# DNA-Deoxyinosine Glycosylase and a Helical Minibinder: A Study in Interface Chemistry

The target is DNA-deoxyinosine glycosylase from Helicobacter.

Target sequence: MLKRGFEPIFNNESEVLILGSFPSKMSFEIGFYYGNPRNRFWKMLQDFFKVELVSVEAKKDFLLHYRIALWDIVCLGSNMQGDKESSMDKTLLATEISDLEALLAKTQIKTILCNGKKAYFLLNKYYPHLKDMAKSLPSTSPANVRFDSKQWEVELVSKSNF

Starting binder, 75 residues: MTKEEQKQLNLLVEEYVEFAVIVQRLENEKLTEEYMNAFFEFFKEEFAYELGNKFSEEEIFKTFKKSFEEYKKEQ

Co-folded model of the target and the binder:
């Protein structure tokens, strides 16, 4: 079954984009990014920044406070809320790439942190001109036994001093 | 292989099958054995790395192929 990815979380002050590939089944069931309790994303941020990230509201407030945007590079049949007149059946297209250029134009993003090689691969393929601002970090998925938060922490350390 | 090892292998393989299908749709390719083989060949080192290098390429490929073929049947 085709499912729409989540809307990007950002504001005009966002400086870093954390970019995943596409929401997991569990994330869709919970209704928010990295919602599988076994995913290390929120626990890693909670531990590194020494904050509590339990509610969706707390997670969004955290991201915006630290000027972190969040999105996925795959957007299946996504409806832009600014165009409710659209009768376009995006489910017939099966798969779409998120419009990163539009996001960059609305923000101060200078760094893209790809959550795993899948997102990084698609970025390099569909946005090769953004490669110099992008880094691949170990996937936070519970499937990745090589996960180590140190590489993420190196990239986020300036934010932790904010 | 232990029950926990099989569960870990299945978990990662399922993620990569989903990704292979996403890539296939983005590229407007056919979901063929040739596509499956090329996809696996391109990502096989990442498979091994993310599994902690605990599984042979053959164990990973066998599980990937089975999962991929089951996805095809459910189309």
């Amino acid at each position: 079954m085709l499912k729409r990815g989540f809307e990007p979380i950002f504001n005009n002050e966002s400086e870093v984009l954390i970019l995943g590939s596409f929401p997991s089944k569990m994330s869709f069931e919970i209704g928010f990014y990295y919602g599988n309790p076994r995913n290390r994303f929120w626990k890693m941020l909670q531990d590194f920044f020494k904050v509590e990230l339990v509610s969706v509201e707390a997670k969004k407030d955290f991201l915006l406070h630290y000027r972190i945007a969040l999105w996925d590079i795959v957007c299946l049949g996504s409806n832009m809320q600014g165009d409710k007149e659209s009768s376009m059946d995006k489910t017939l297209l099966a798969t779409e790439i998120s419009d990163l250029e539009a996001l960059l134009a609305k923000t101060q993003i200078k760094t893209i942190l790809c959550n795993g090689k899948k997102a990084y691969f698609l970025l390099n393929k569909y946005y090769p001109h953004l490669k110099d601002m992008a880094k691949s970090l170990p996937s936070t998925s519970p499937a990745n036994v090589r996960f180590d938060s140190k590489q993420w922490e190196v990239e986020l350390v300036s934010k932790s001093n904010f | 292989m232990t029950k926990e090892e099989q569960k870990q292998l299945n978990l990662l393989v399922e993620e990569y099958v989903e990704f292979a299908v996403i890539v296939q749709r983005l590229e407007n390719e056919k979901l063929t054995e040739e596509y499956m083989n090329a996809f696996f060949e391109f990502f096989k080192e990442e498979f091994a790395y993310e599994l902690g290098n605990k599984f042979s390429e053959e164990e990973i490929f066998k599980t990937f192929k089975k999962s991929f073929e089951e996805y095809k049947k459910e189309q």

Structures and effects on binding are all computed here; every effect comes from scoring a modelled interface, not from an experiment.

## Helix 1 and helix 2 against the Lys117–Leu122 helix

The first mutant carries Phe19→Leu, in the middle of binder helix 1, and Tyr49→Asn, late in helix 2. Against the starting design, which serves as the baseline, the predicted effect is strongly negative. Phe19 packs against target Lys118, Phe121 and Leu122; Leu19 keeps the first two and loses Leu122. Tyr49 lies against target Arg146 and hydrogen-bonds to it through its own backbone, whereas Asn49 has no lasting contact. The binder also shifts, and Gln8 and Leu11 lose their places at target Ala143 and Val145. Both replacements are smaller than the aromatic rings they replace, which probably contributes, but the pair cannot be separated. The baseline stays.

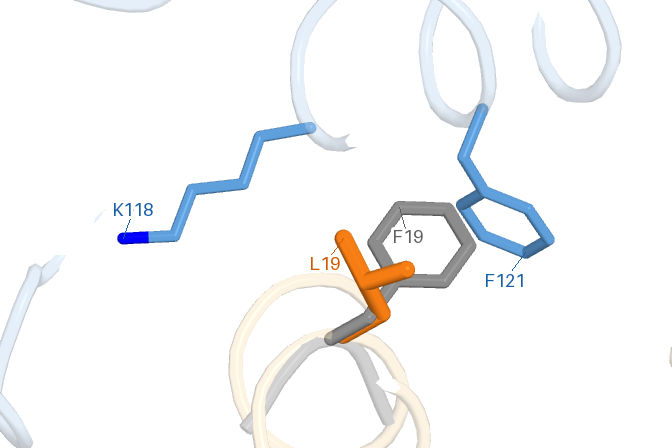
Phe19→Leu, with the old side chain in gray, the new one in orange and target residues Lys118 and Phe121 in blue; the old binder is laid onto the new pose. Dashes in these pictures mark polar contacts in a single prediction; the text counts only contacts that most of the models share.

The next mutant combines Leu12→Asp, in helix 1, with Ser67→Ile, in helix 3. It is predicted to destabilize the complex severely, and the baseline is unchanged. Leu12 packs against target Ala143, while Ser67 makes no lasting contact with the target. The model of this mutant is too uncertain for its new contacts to be read. A plausible reason is that Asp puts a charge where a greasy side chain meets the small, nonpolar Ala143.

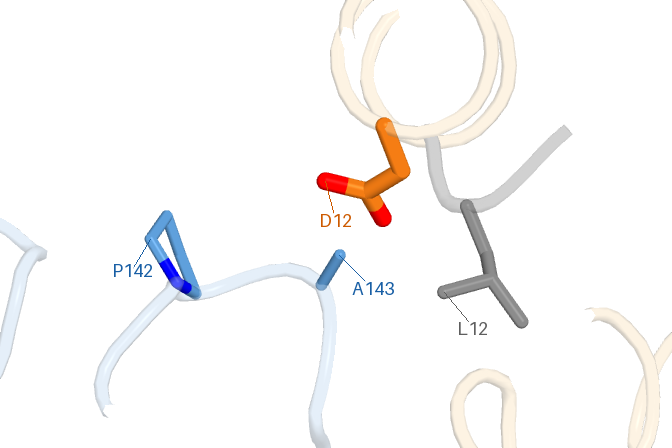
Leu12→Asp, drawn with target residues Pro142 and Ala143.

Tyr16→Phe, in helix 1, is then paired with Glu46→Arg, in helix 2. The predicted effect is negative, though less severe, and neither mutation is kept. Tyr16 packs against target Lys118; Phe16 does not hold that contact. Glu46 sits against target Lys117, and Arg46 stays there, now with like charges close together. Elsewhere, Glu18 gains target Phe22 and Ile22 gains Leu76, while Leu26 loses Leu122. Repulsion between Arg46 and Lys117 is a likely part of the cost.

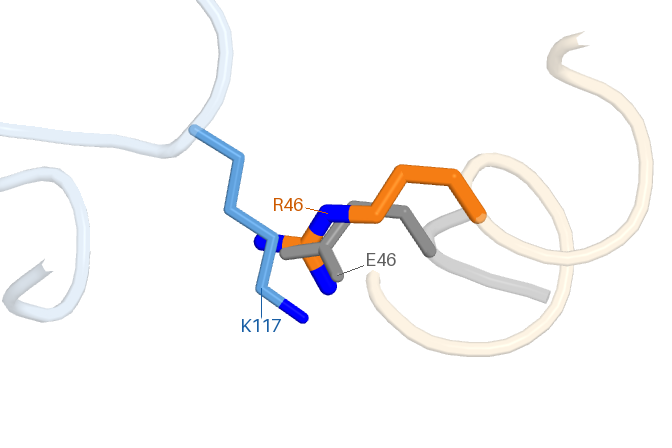
Glu46→Arg, drawn with target residue Lys117.

## The Ala143 loop and the Lys125 edge

Two helix 1 positions change together in the following mutant: Gln8→His and Glu27→Pro. The complex is predicted to be strongly destabilized, so the baseline stands. The Gln8 side chain hydrogen-bonds to the backbone of target Ala143 and packs against Val145. Glu27 packs against target Lys125, forms a salt bridge with it and hydrogen-bonds to Tyr126. No trustworthy pose shows what replaces these contacts. Proline fits poorly within a helix, so distortion of helix 1 is a reasonable suspicion.

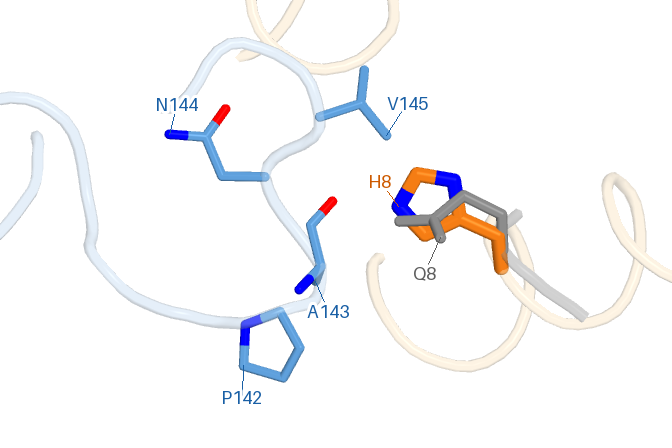
Gln8→His, laid onto the earlier design's pose, with target residues Pro142, Ala143, Asn144 and Val145.

The next mutant has Glu15→Trp, in helix 1, and Gly52→Glu, in the loop after helix 2. Its predicted effect is strongly negative, and the baseline remains. Glu15 forms a salt bridge with target Lys118 and hydrogen-bonds to Ser141; Gly52 only grazes Val145 and Arg146. The mutant's own contacts cannot be read with confidence. Trp is bulky and uncharged, so it probably cannot stand in for Glu15 opposite Lys118.

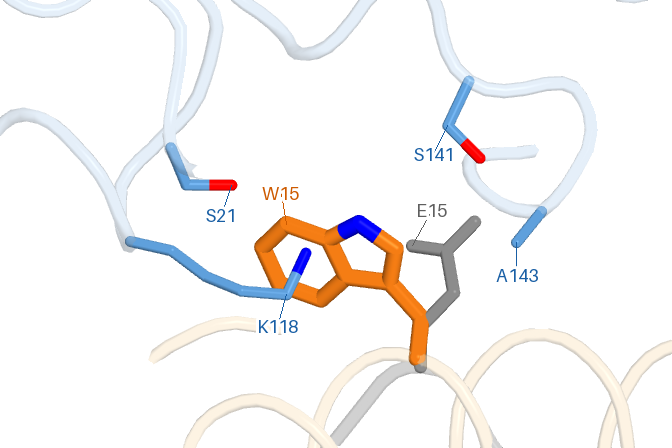
Glu15→Trp, laid onto the earlier design's pose, with target residues Ser21, Lys118, Ser141 and Ala143.

Leu11→Glu and Leu26→Phe, both in helix 1, come next. Together they are predicted to destabilize the complex by a large margin, and neither is carried forward. Leu11 packs against target Ala143, but Glu11 finds no steady partner. Leu26 packs against target Thr95, Ile97, Leu122 and Tyr126; Phe26 gives up Leu122 and picks up Glu96. Phe42 gains packing and a backbone hydrogen bond at target Lys117, yet Gln8 loses its hydrogen bond to Ala143, Glu15 its bond to Ser141, and Ile22 its packing on Phe22. A charged Glu11 beside nonpolar Ala143 may account for some of the loss.

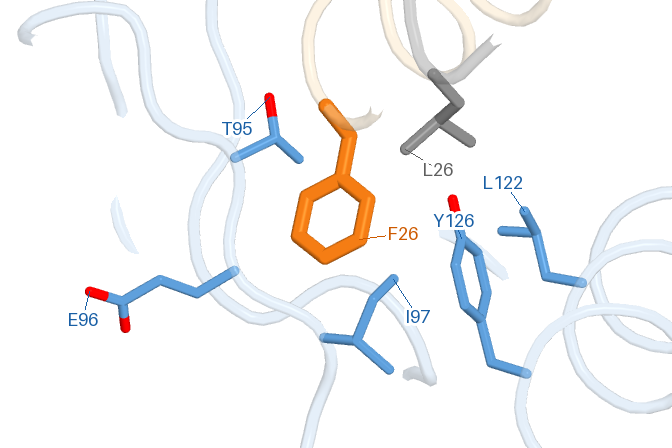
Leu26→Phe, drawn with target residues Thr95, Glu96, Ile97, Leu122 and Tyr126.

## Phe121, Lys125 and the neighboring loops

In the next mutant, Val23→Glu in helix 1 joins Phe43→Arg in helix 2. The predicted effect is strongly negative, leaving the baseline as it was. Val23 makes only slight contact with target Phe121 and Leu122, while Phe43 packs firmly against Phe121. The new arrangement is not modelled reliably. Both mutations bring charge toward a greasy part of the target, a probable source of the trouble.

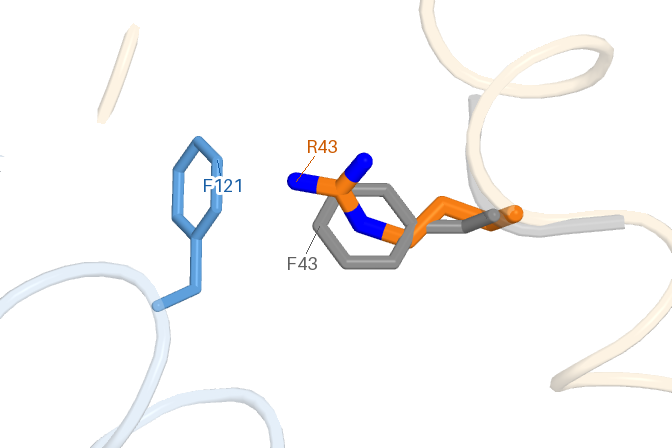
Phe43→Arg, laid onto the earlier design's pose, with target residue Phe121.

Glu15→Asp and Phe19→Tyr are conservative mutations in helix 1, one keeping the charge and the other the aromatic ring. Even so, the pair is predicted to destabilize the complex strongly, and the baseline holds. Glu15 serves target Lys118 and Ser141; Phe19 covers Lys118, Phe121 and Leu122. With no dependable pose, the fate of these contacts is unknown. Asp is shorter than Glu, and Tyr adds a polar hydroxyl near nonpolar residues; either could matter.

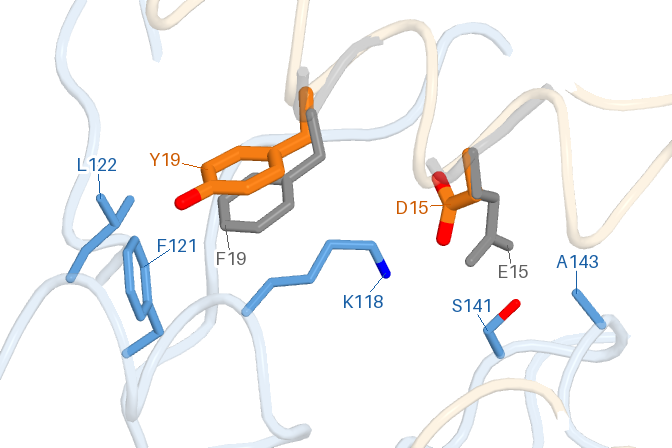
Phe19→Tyr and Glu15→Asp, laid onto the earlier design's pose, with target residues Lys118, Phe121, Leu122, Ser141 and Ala143.

The following mutant pairs Leu11→Ile with Glu27→Asn, again in helix 1. Its predicted effect is negative, and the baseline is retained. Ile11 still packs against target Ala143. Asn27 keeps the hydrogen bond to target Tyr126 but loses both the packing and the salt bridge at Lys125. Glu18 gains a salt bridge with target Arg4, while Leu26 loses Leu122 and Tyr49 its backbone bond to Arg146. Asn is small and neutral, so it probably offers Lys125 too little of either charge or bulk.

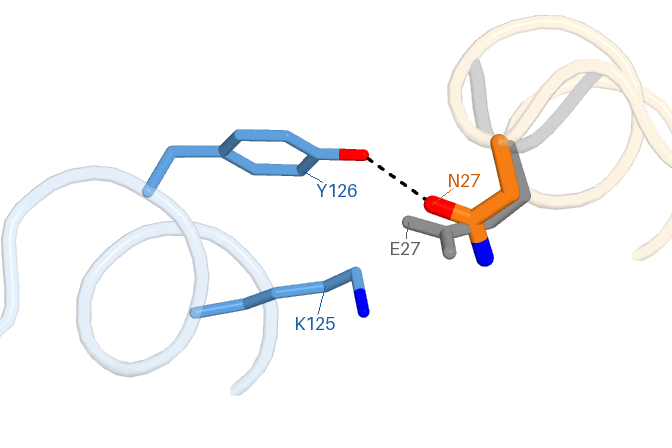
Glu27→Asn, drawn with target residues Lys125 and Tyr126.

Leu11→Phe now appears with Asn53→Glu, in the loop after helix 2. This mutant, too, is predicted to destabilize the complex, and the baseline stays. Phe11 packs against target Pro142 as well as Ala143. Asn53 hardly meets target Arg146, whereas Glu53 packs on it and forms a salt bridge. The one recorded loss is the backbone hydrogen bond from Tyr49 to Arg146. On balance the contacts look richer, so they do not explain the result.

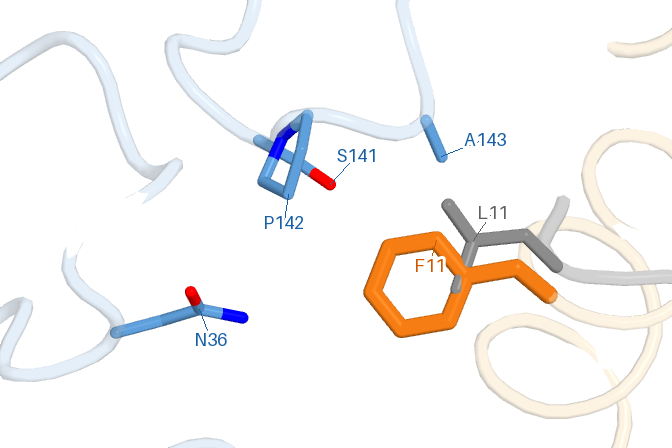
Leu11→Phe, drawn with target residues Asn36, Ser141, Pro142 and Ala143.

## Lys118, Phe22 and the middle of helix 1

Tyr16→Trp, in helix 1, is combined with Lys73→Ala, in helix 3. The predicted effect is positive, and both mutations enter the new baseline. Trp16 packs against target Lys118, as Tyr16 did; position 73 has no steady target contact before or after. Glu18 and Phe19 gain packing on target Phe22, and Ile22 gains Leu76, while Gln8 loses its hydrogen bond to the Ala143 backbone. Trp's larger aromatic surface may suit the long side chain of Lys118, although Lys73→Ala is not tested apart from it.

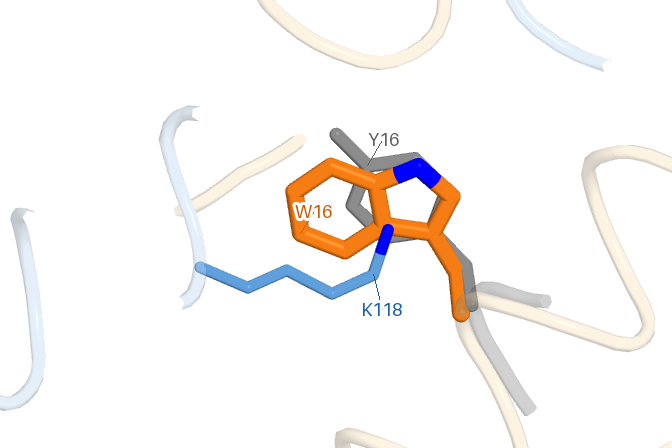
Tyr16→Trp, drawn with target residue Lys118.

On this baseline, Leu11→Phe returns, now with Leu26→His. The pair is predicted to be strongly destabilizing, and the baseline does not move. Leu11 packs against target Ala143, and Leu26 against Thr95, Ile97 and Tyr126. The mutant's pose is too doubtful to show what His26 or Phe11 touches. His is more polar than Leu, which probably suits the greasy surroundings of Ile97 poorly.

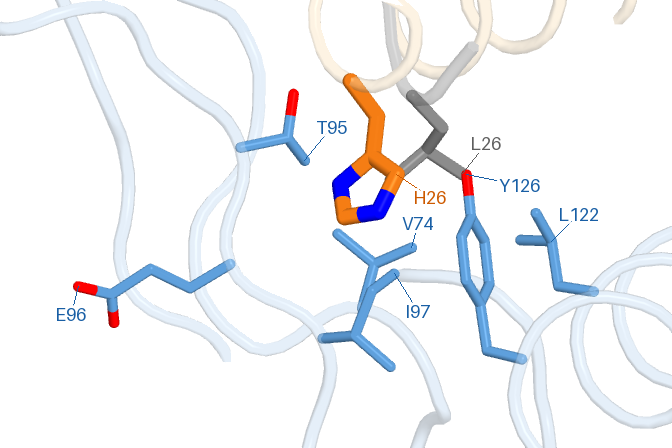
Leu26→His, drawn with target residues Val74, Thr95, Glu96, Ile97, Leu122 and Tyr126.

Glu18→Gly and Phe19→Trp, neighbors in helix 1, form the next mutant. The predicted effect is strongly negative, and the baseline persists. Glu18 forms a salt bridge with target Arg4 and packs on Phe22; Gly18 merely brushes Met80. Trp19 holds Lys118 and Leu122 and reaches Ser21 and Val74, but gives up Phe22 and Phe121. Tyr49 also loses its backbone bond to Arg146. The larger Trp ring probably does not fit where Phe sits.

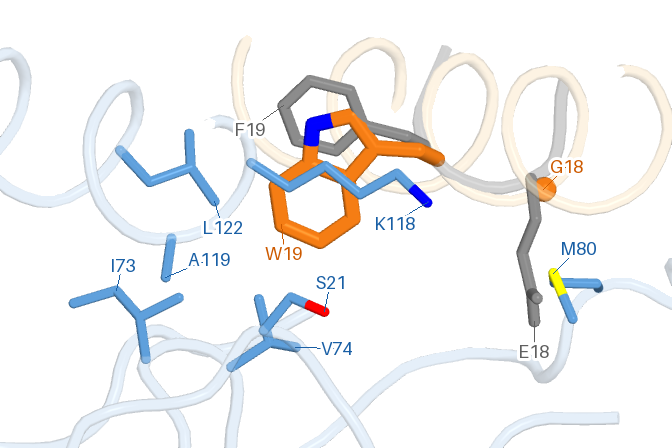
Phe19→Trp and Glu18→Gly, drawn with target residues Ser21, Ile73, Val74, Met80, Lys118, Ala119 and Leu122.

Position 19 changes again in Phe19→His, accompanied by Glu27→Asp. Together they are predicted to destabilize the complex greatly, and neither is adopted. His19 keeps target Phe22, Lys118 and Leu122 but loses Phe121. Asp27 keeps the salt bridge with Lys125 and the hydrogen bond to Tyr126, without the packing on Lys125. Leu26 gains target Glu96, and Tyr49 loses its backbone bond to Arg146. His is more polar than Phe and so probably a weaker partner for Phe121.

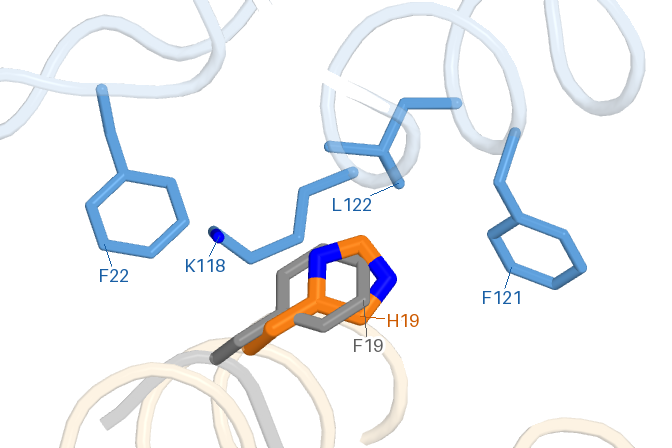
Phe19→His, drawn with target residues Phe22, Lys118, Phe121 and Leu122.

## The outer edges: Arg4, Lys125 and Asn144–Arg146

Glu18→Val, in helix 1, is joined by Glu50→Gln, near the end of helix 2. The predicted effect is neutral, and the baseline is kept. Val18 loses target Arg4 and Phe22. Gln50 preserves the backbone-to-backbone hydrogen bond with target Val145 and adds packing on Asn144. Arg25 gains Leu2 and Leu26 gains Glu96, but Phe19 loses Phe22 and Glu27 its bond to Tyr126. Gains and losses may simply offset each other.

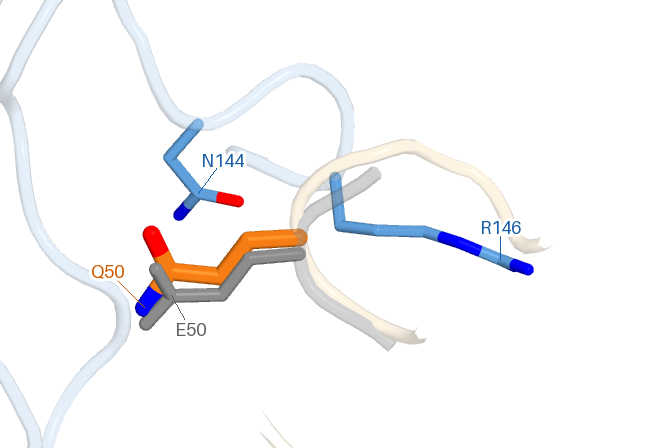
Glu50→Gln, drawn with target residues Asn144 and Arg146.

The next mutant carries Glu18→Ser and Phe19→Ile. It is predicted to destabilize the complex strongly, and the baseline is untouched. Ser18 makes only faint contact with target Asp89 and Lys118. Ile19 retains Lys118 and Phe121 but drops Phe22 and Leu122. The binder shifts: Ile22, Arg25 and Phe39 gain target Leu122, Leu93 and Phe121 respectively, while Gln8, Leu11 and Leu12 lose the Ala143–Val145 loop. Ile lacks Phe's flat aromatic ring, a likely contributor.

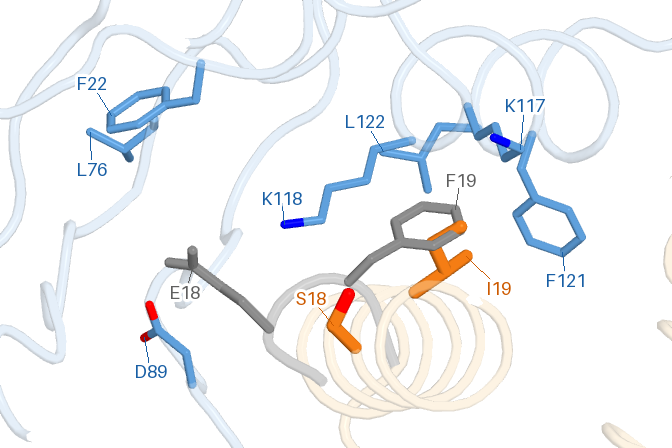
Phe19→Ile and Glu18→Ser, drawn with target residues Phe22, Leu76, Asp89, Lys117, Lys118, Phe121 and Leu122.

Glu27→Val is then tried with Phe43→Val, in helix 2. The predicted effect is strongly negative, so the baseline remains. Val27 scarcely reaches target Lys125, losing the salt bridge there and the hydrogen bond to Tyr126. Val43 no longer holds Phe121. Phe19 loses Phe121 and Phe22, and Glu18 also loses Phe22. Val is probably too small to fill either place.

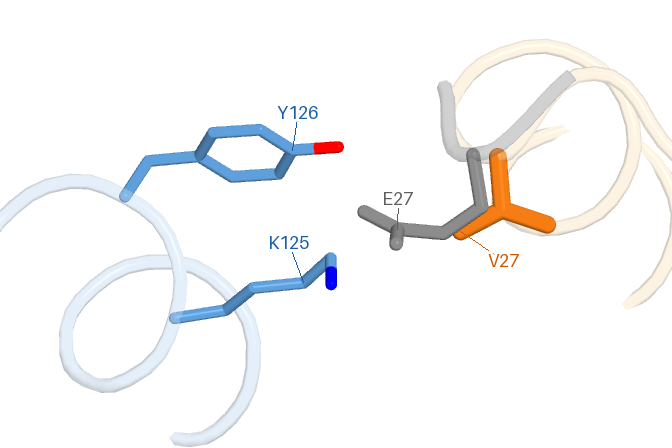
Glu27→Val, drawn with target residues Lys125 and Tyr126.

Glu27→Phe comes next, together with Glu50→Gln. This mutant is predicted to stabilize the complex, and both mutations join the baseline. Phe27 gives up the salt bridge with target Lys125 and the hydrogen bond to Tyr126, but packs against Phe121, Lys125 and Tyr126. Gln50 again adds Asn144 while keeping its backbone bond to Val145. New backbone hydrogen bonds link Leu26 to Tyr126 and Gly52 to Arg146; Leu12 loses Ala143, and Glu18 and Phe19 lose Phe22. Aromatic packing by Phe27 plausibly outweighs the lost charge pairing, though the two mutations are not separated.

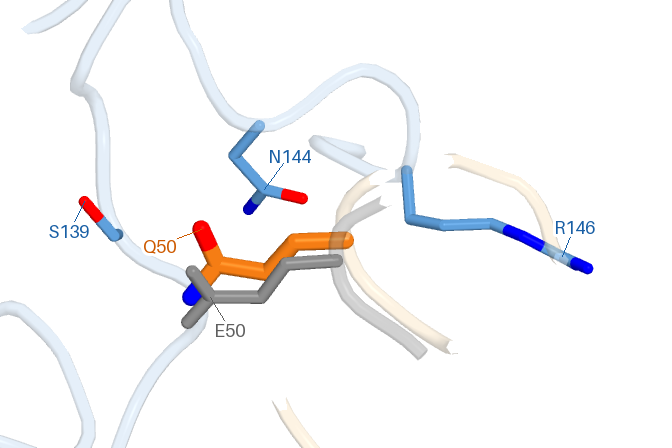
Glu50→Gln, drawn with target residues Ser139, Asn144 and Arg146.

The next mutant places Glu46→Asp and Tyr49→Asn in helix 2. It is predicted to destabilize the complex by a wide margin, and the baseline stays. Asp46 still packs on target Lys117 and now forms a salt bridge with it. Asn49 barely meets Arg146, losing Tyr49's packing and backbone bond, and Gly52 loses its backbone bond there too. Leu12 regains Ala143. The loss of the large Tyr ring at Arg146 probably outweighs what Asp46 gains.

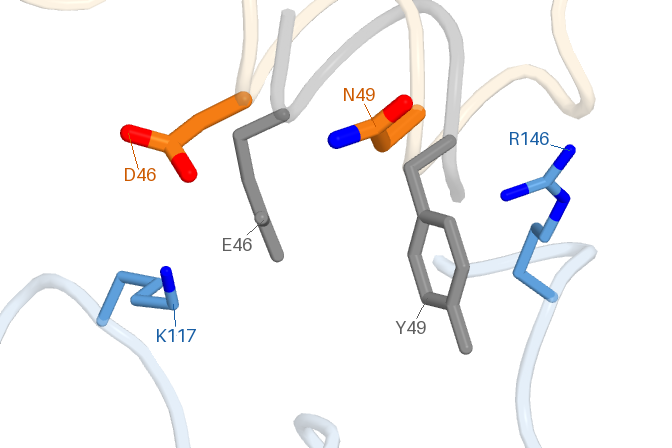
Glu46→Asp and Tyr49→Asn, drawn with target residues Lys117 and Arg146.

## The complete interface

The best design is therefore the baseline with Tyr16→Trp, Glu27→Phe, Glu50→Gln and Lys73→Ala. Its complex is predicted to be far more stable than that of the starting design, and its modelled interface is confident.

Final binder: MTKEEQKQLNLLVEEWVEFAVIVQRLFNEKLTEEYMNAFFEFFKEEFAYQLGNKFSEEEIFKTFKKSFEEYKAEQ

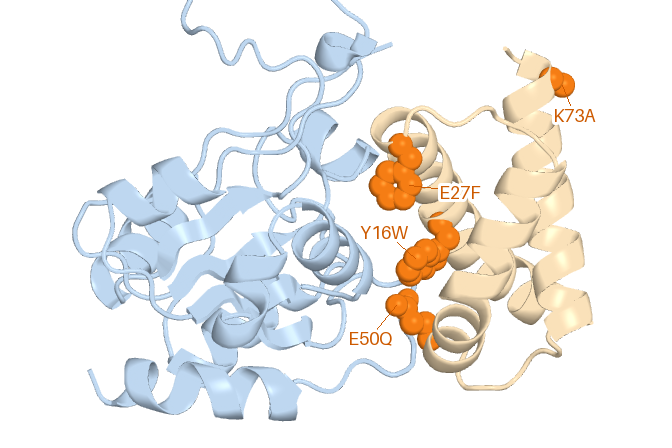
The whole final complex, with the target in pale blue, the binder in pale orange and the side chains that differ from the start as orange spheres.

## What this target wants from a binder

The predictions favor an aromatic core facing the target's Lys117–Tyr126 helix. Position 19 appears to want Phe itself: Leu, Tyr, Trp, His and Ile all occur in strongly negative mutants, though always with a second mutation. Phe43 covers Phe121, and neither Arg nor Val does well there in company. Position 16 favors Trp over Lys118, and position 27 favors Phe across Phe121, Lys125 and Tyr126; small, neutral Asn and Val and helix-breaking Pro are best avoided at 27.

Around this core, Leu suits positions 11, 12 and 26, which face Ala143 or the Ile97–Tyr126 surface; charge at 11 or 12 and His at 26 look risky. Glu15 is the favored partner for Lys118 and Ser141. An acidic residue at 46 suits Lys117 better than Arg, with its like charge. Tyr49 should stay against Arg146, since both mutants with Asn there fare badly. Gln50 is compatible with good predicted binding, but its own share is unresolved, as is that of Ala73, which lies away from the target.